# Recognition of a pentapeptide repeat protein by a helical minibinder

The target was a pentapeptide repeat protein from Cyanobacteriota, possibly a single domain of the full protein.

Target sequence: MKTRLAISELFDRYSMGQRDFRDIDLHDVILSWSNLSDIDLSGANLSISIVEGICLSDAKLCQVNMSHSDITVADLCCADLSQANLYKADLRGADLTGANLTHADLRGADLTGANLKNTKFLKTNLTGARFRKSELSDAIFCS

Starting binder, 69 residues: MRKERKLRALEEWTEMVQSPEYKKDTAAWIVKKAGLLGLSPEKQKEEAEKILEEFRERILKRILEAEDQ

A model of the two together, with the target as the first chain:
Amino acid sequence: MKTRLAISELFDRYSMGQRDFRDIDLHDVILSWSNLSDIDLSGANLSISIVEGICLSDAKLCQVNMSHSDITVADLCCADLSQANLYKADLRGADLTGANLTHADLRGADLTGANLKNTKFLKTNLTGARFRKSELSDAIFCS
Amino acid sequence: MRKERKLRALEEWTEMVQSPEYKKDTAAWIVKKAGLLGLSPEKQKEEAEKILEEFRERILKRILEAEDQ
């Protein structure tokens, strides 16, 4: 049902100013080291993708599927990841400052080394997620 | 077959990072993310290209070492 988009076409449209990419199919792609700040990928499928070093700051990622994806060292500052599927995602070293993970599924995700300052974990499923205890000091677990 | 899909994805990514559209929008991001702002513009470009090539080599190795399903 979701429209598959080639990564070259995605980036071409983004470079021309398009930001609405809701509900597209980008599963099993590589988008590492791309600047996609402010993009709207809400409802998109990015499962099993490699997005190391991607910039998704201020992105709308509501209900995005990023399960089993390599999101290492990504910039997710202030991203809206509410209801995102991050099951077994690799988020090591990612910058989640100010990100919204309300109702997100982070079961088995690896958050080791992530920046969690002001990150919202309201009703977030963290079962089996990995992180250092010190990384949680600035996170928000309650509203 | 899974390896073949991932190798195709890496090829597509490799072509994308060589495109003018990618270079227009992403060069500043890589420079900022990798802490290269203190270098000359020529050195910034050299180091950014090294990051991309090292990433490509690392991902290729990972794909080739993965077990098929």

The site on the target combined a helix bearing I7, F11 and D12 with loops presenting hydrophobic I30, W33 and I50 and acidic D28, E52 and D70. The binder met it with three helices. All structures and binding effects described here were computed, not measured. Each variant was made from, and compared with, the baseline: the best design up to that point.

## 1. L10A/I30K

L10A/I30K ranked far lower than the starting design. Binder L10, in helix 1, had rested against target I30, and binder I30, in helix 2, against target W33. The variant could not be placed reliably. Shrinking one hydrophobic side chain and charging the other probably undermined the packing, although their effects were not separated.

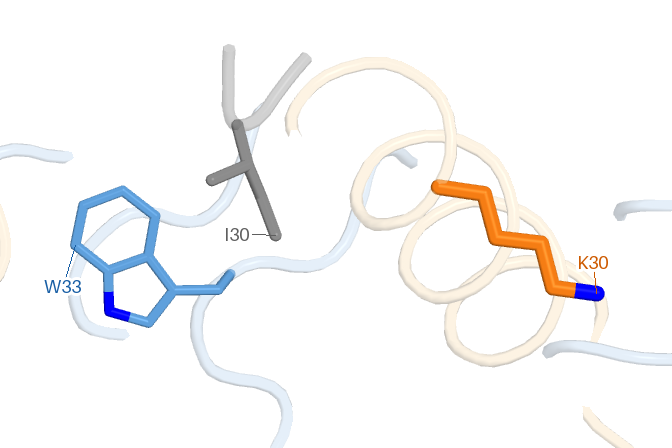
Binder I30K near target W33, overlaid on the baseline pose, with the old side chain gray, the new one orange and target residues blue. The close-ups each come from a single predicted structure, whose polar contacts are dashed; the text goes by what most predictions agree on, which may be fewer bonds.

## 2. W13M/K33V

W13M/K33V was predicted to impair binding severely. In helix 1, binder W13 had contacted target I30 and L31 and hydrogen-bonded to the S32 backbone. In helix 2, binder K33 had lain against target W33 and V73, bonding to the latter's backbone. No dependable binding mode remained, perhaps because neither replacement side chain can donate a hydrogen bond.

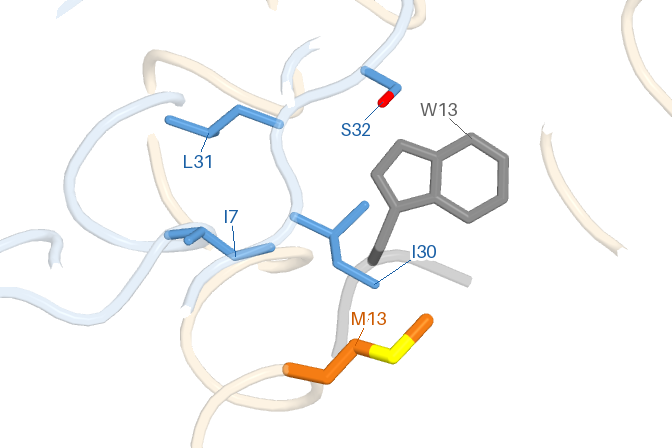
Binder W13M, overlaid on the baseline pose, with target I7, I30, L31 and S32.

## 3. M16L/R58Y

With M16L/R58Y, the modelled interface deteriorated. Leucine in helix 1 kept methionine's contacts with target I7 and F11. Tyrosine in helix 3, however, offered nothing in place of arginine's salt bridge to target E52, and binder F55 lost contact with target I50. The missing charge pair seemed the likelier cause.

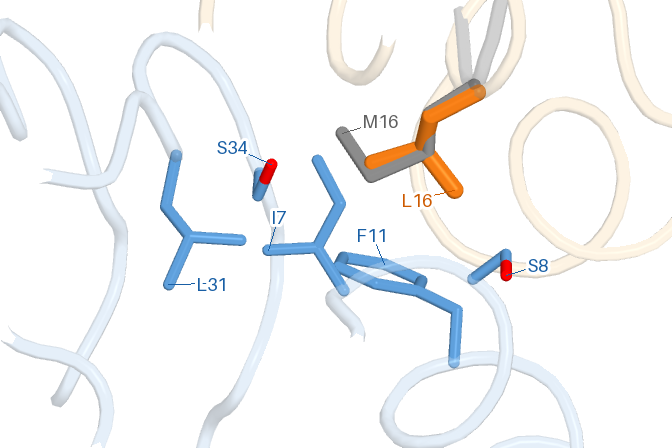
Binder M16L among target I7, S8 and F11.

## 4. A9F/L10Y

The helix 1 pair A9F/L10Y was computed to be strongly unfavorable. Both original residues had contacted target I30. The phenylalanine instead met target R4, D28 and V29, while the tyrosine only grazed target I30. Larger rings apparently fitted this hydrophobic patch less well.

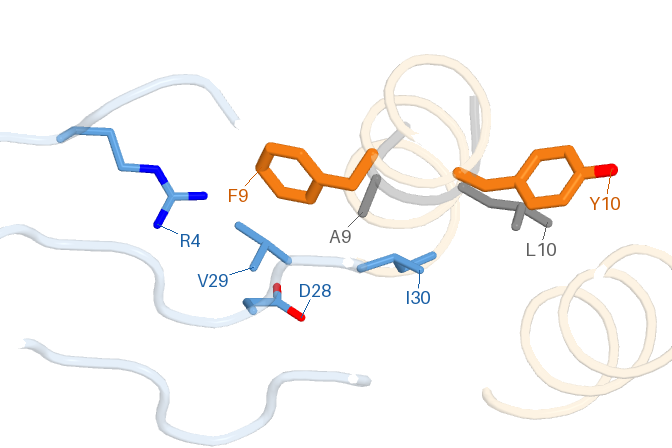
Binder A9F/L10Y beside target R4, D28, V29 and I30.

## 5. E12I/Y22D

Predicted binding was greatly reduced by E12I/Y22D, and the binder's placement became uncertain. Binder E12, in helix 1, had touched target I7. Binder Y22, in the following loop, had contacted target F11 and W33 and hydrogen-bonded to the W33 backbone. A short, charged aspartate was plausibly a poor partner for these aromatics, though E12I may have contributed.

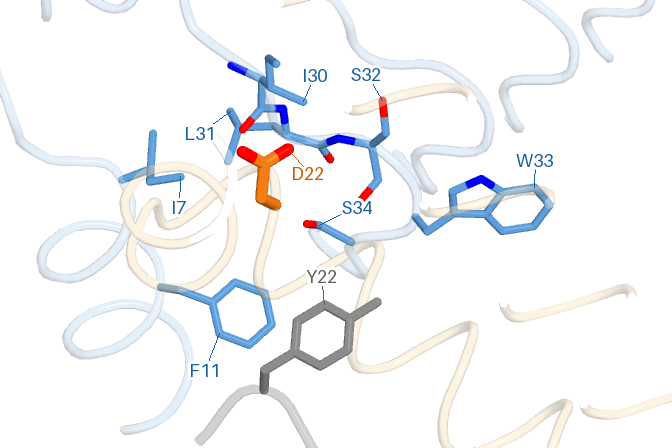
Binder Y22D, overlaid on the baseline pose, near target F11, W33 and S34.

## 6. K33V/F55L

K33V/F55L ranked far below the baseline. Binder F55, in helix 3, had spanned target I30, S32, W33, I50 and E52, whereas leucine reached only W33. Valine also retained target W33 but gave up V73 and its backbone hydrogen bond. Binder W29 lost its bond to target G53 as well. Both smaller side chains appeared to cover too little surface.

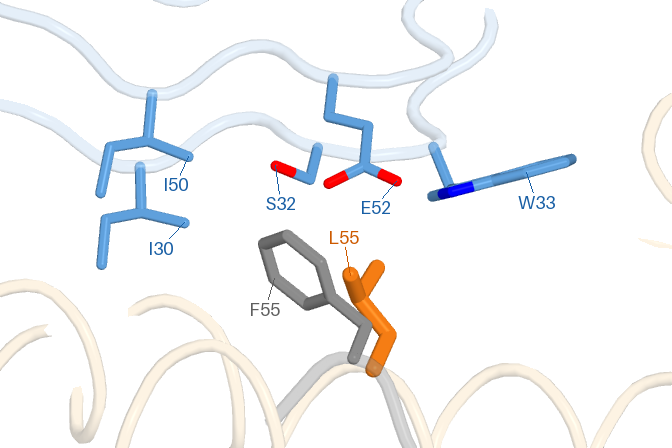
Binder F55L with target I30, S32, W33, I50 and E52.

## 7. K24T/W29Y

K24T/W29Y, both in helix 2, left predicted binding essentially unchanged and was not retained. Position 24 made no persistent contact in either form. Tyrosine lost tryptophan's packing against target I54 and D75, but kept N35, C55 and the G53 backbone hydrogen bond, and added one to the I54 backbone. That gain may have offset the smaller ring.

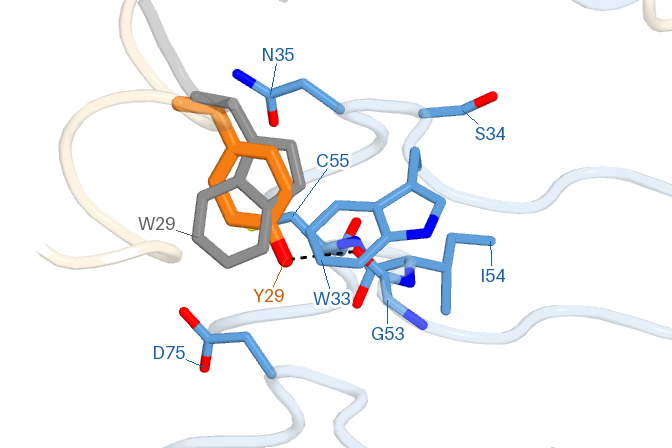
Binder W29Y near target N35, G53, I54, C55 and D75.

## 8. Y22H/L36F

The modelled interface improved with Y22H/L36F, which became the baseline. Histidine stayed against target F11 and exchanged tyrosine's interactions with target W33 for a hydrogen bond to D12. Binder W29 gained contact with target W33, while binder T26 lost target S34. Loop position 36 made no lasting contact before or after, so histidine, a polar ring suited to a neighboring carboxylate, was the more plausible contributor, though it was not tested alone.

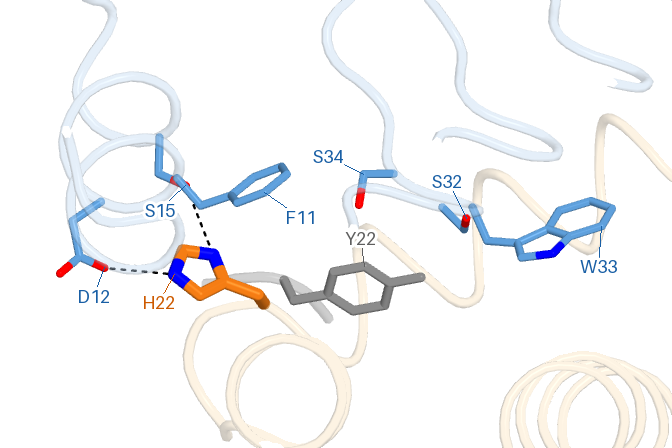
Binder Y22H with target F11, D12 and W33.

## 9. R58E/R62F

R58E/R62F was predicted to impair binding greatly. These helix 3 arginines had formed salt bridges with target E52 and D70, respectively. Glutamate now put a negative charge beside target E52, and phenylalanine found no stable partner. Lost attraction and added repulsion offered a likely explanation.

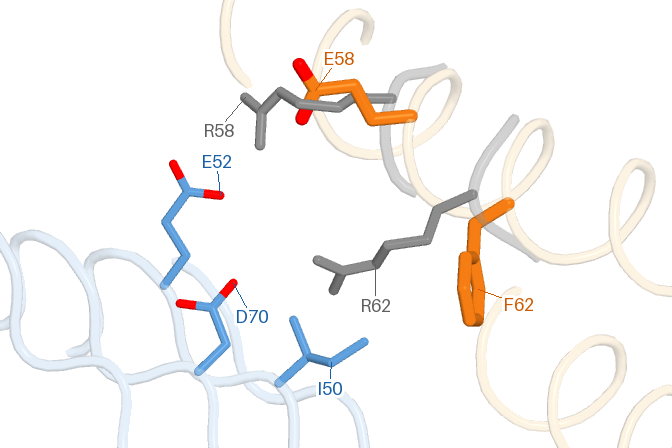
Binder R58E/R62F opposite target I50, E52 and D70.

## 10. F55M/I59L

The modelled interface deteriorated sharply with F55M/I59L in helix 3. Leucine preserved isoleucine's contact with target I50. Methionine held target S32 and W33 but not I30, I50 or E52, and binder L52 lost target W33. A flexible chain seemed a poor substitute for the broad, rigid ring.

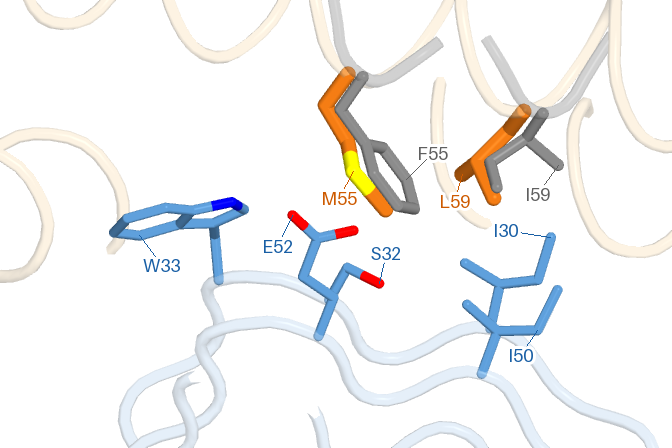
Binder F55M/I59L with target I30, S32, W33, I50 and E52.

## 11. A9R/R62N

A9R/R62N ranked about level with the baseline, which stayed in place. Arginine kept the contact with target I30 and hydrogen-bonded to the D28 backbone, but approached positively charged target R4. The salt bridges from binder R62 to target D70 and from binder K6 to target D28 disappeared. Either they contributed little or the new bond compensated.

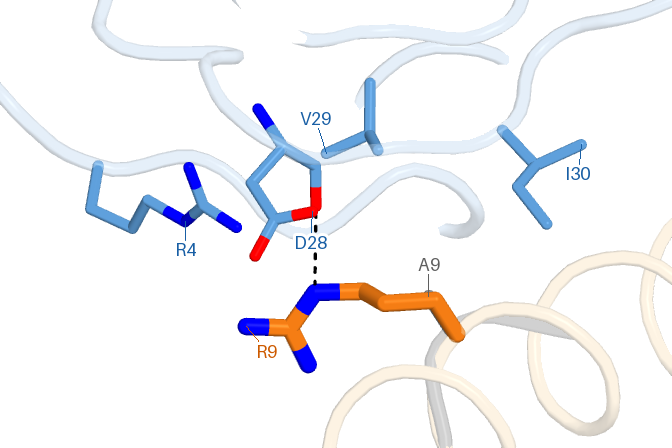
Binder A9R near target R4, D28, V29 and I30.

## 12. F55L/R58Q

F55L/R58Q was computed to be highly unfavorable. Leucine again retained only target W33 from phenylalanine's wide footprint, and neutral glutamine scarcely reached target E52, the former salt bridge partner. New contacts from binder W13 to target S32 and binder I59 to target I30 apparently could not make up the difference.

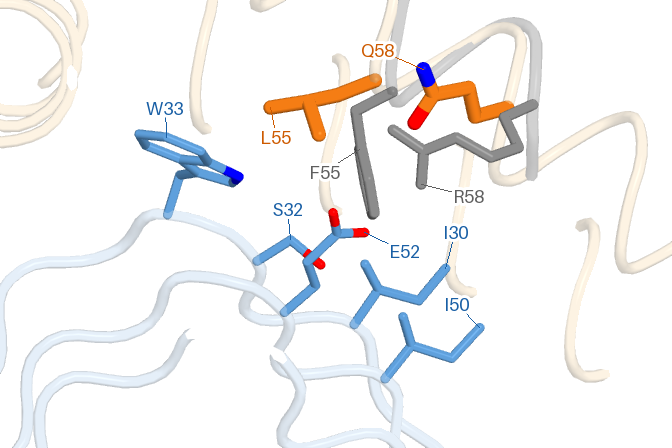
Binder F55L/R58Q beside target W33, I50 and E52.

## 13. H22Y/F55N

With H22Y/F55N, predicted binding was much reduced. The restored tyrosine regained target W33 but surrendered the hydrogen bond to D12. Asparagine touched target W33 and hydrogen-bonded to E52, yet lost phenylalanine's other packing. A polar contact probably could not repay that loss, although the reversion may also have carried a cost.

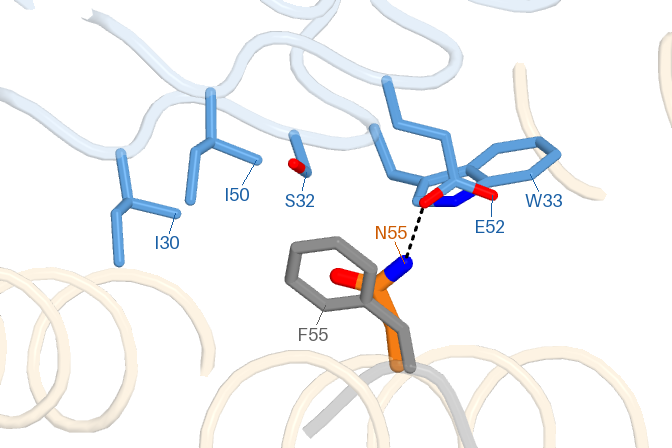
Binder F55N with target I30, S32, W33, I50 and E52.

## 14. I51F/A66M

I51F/A66M ranked higher and was carried forward. Phenylalanine in helix 3 contacted target W33, as isoleucine had, while loop position 66 remained without a regular partner. Binder A9 gained target V29 and binder R62 gained target I50, but binder L52 lost target W33 and binder F55 lost target I30 and I50. Aromatic packing against the tryptophan may have helped, but these mixed changes did not establish a cause.

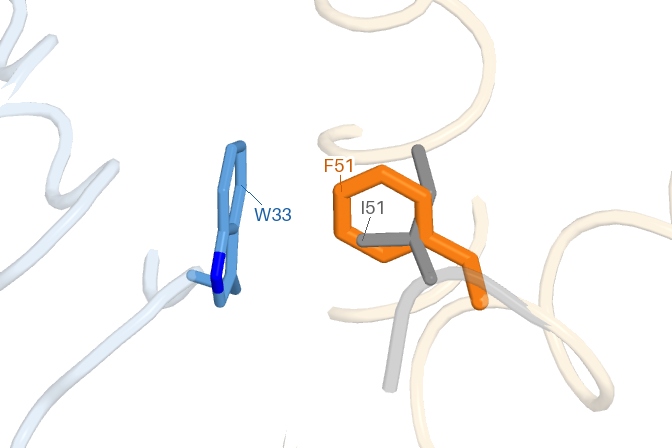
Binder I51F beside target W33.

## 15. E21K/T26F

E21K/T26F was predicted to improve binding and became the baseline. Binder loop residue E21 had lacked a consistent contact, whereas lysine formed a salt bridge with target D12. In helix 2, threonine had merely brushed target W33, whereas phenylalanine lay against F11, W33 and S34. Binder M16 also gained target S8. Both charge complementarity and fuller aromatic packing could have contributed.

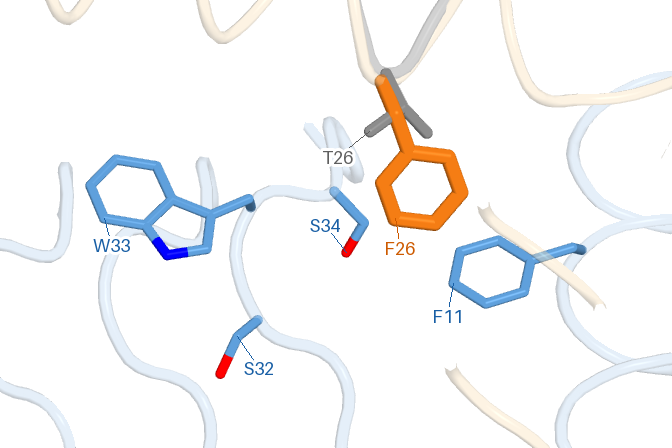
Binder T26F among target F11, S32, W33 and S34.

## 16. K6F/E12T

K6F/E12T, in helix 1, ranked far lower and yielded no trustworthy arrangement of the complex. Binder K6 had lain against target D28, formed a salt bridge with it and hydrogen-bonded to the target I48 backbone. Phenylalanine can supply neither polar interaction, which may explain the result, though replacing binder E12 beside target I7 could also have mattered.

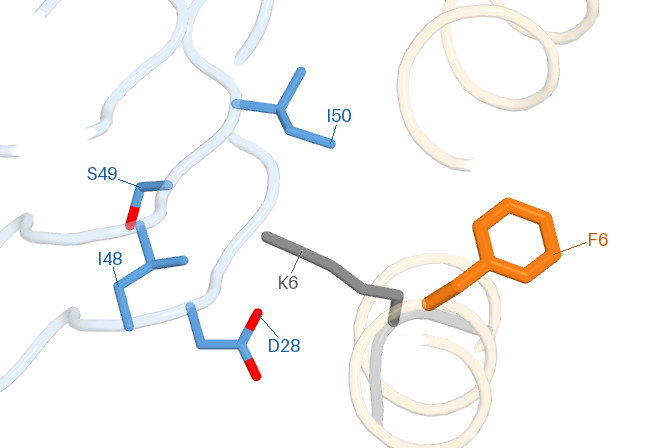
Binder K6F, overlaid on the baseline pose, with target D28, I48, S49 and I50.

## The final design and the target's preferences

The best design was variant 15, carrying E21K/Y22H/T26F/L36F/I51F/A66M. It ranked far higher than the start, and its interface was predicted with confidence.

Final sequence: MRKERKLRALEEWTEMVQSPKHKKDFAAWIVKKAGFLGLSPEKQKEEAEKFLEEFRERILKRILEMEDQ

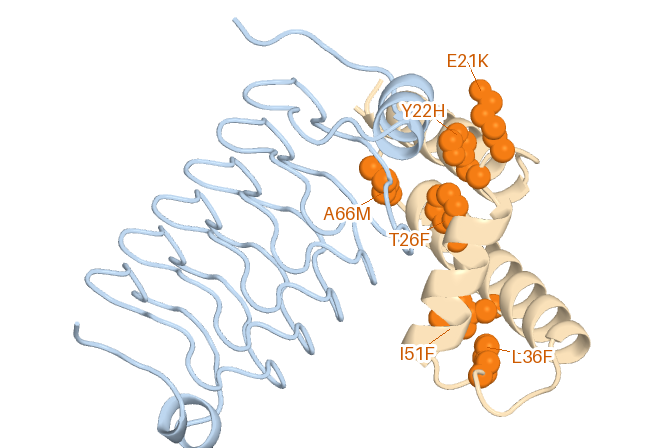
The final complex, with the target pale blue, the binder pale orange and side chains that differ from the start as orange spheres.

Because substitutions came in pairs, preferences at single positions remained inferences. The predictions favored a hydrophobic, largely aromatic enclosure of target W33, built from binder F26, W29, I30, F51 and F55. Every variant replacing binder F55, whether with leucine, methionine or asparagine, fared far worse, whereas tyrosine appeared acceptable at position 29. Along helix 1, binder A9, L10 and W13 covered target I30, and binder E12 and M16 covered target I7.

Around this core, the predictions favored hydrogen bond donors able to reach the target backbone (binder K6, W13, W29 and K33) and partners for its acids: binder K21 and H22 for target D12, and binder R58 for target E52. The salt bridge from binder R62 appeared more dispensable. They disfavored charges at binder positions 22 and 30, alanine or tyrosine at 10, a neutral or acidic residue at 58, nonpolar replacements for those donors, and loss of the ring at 55.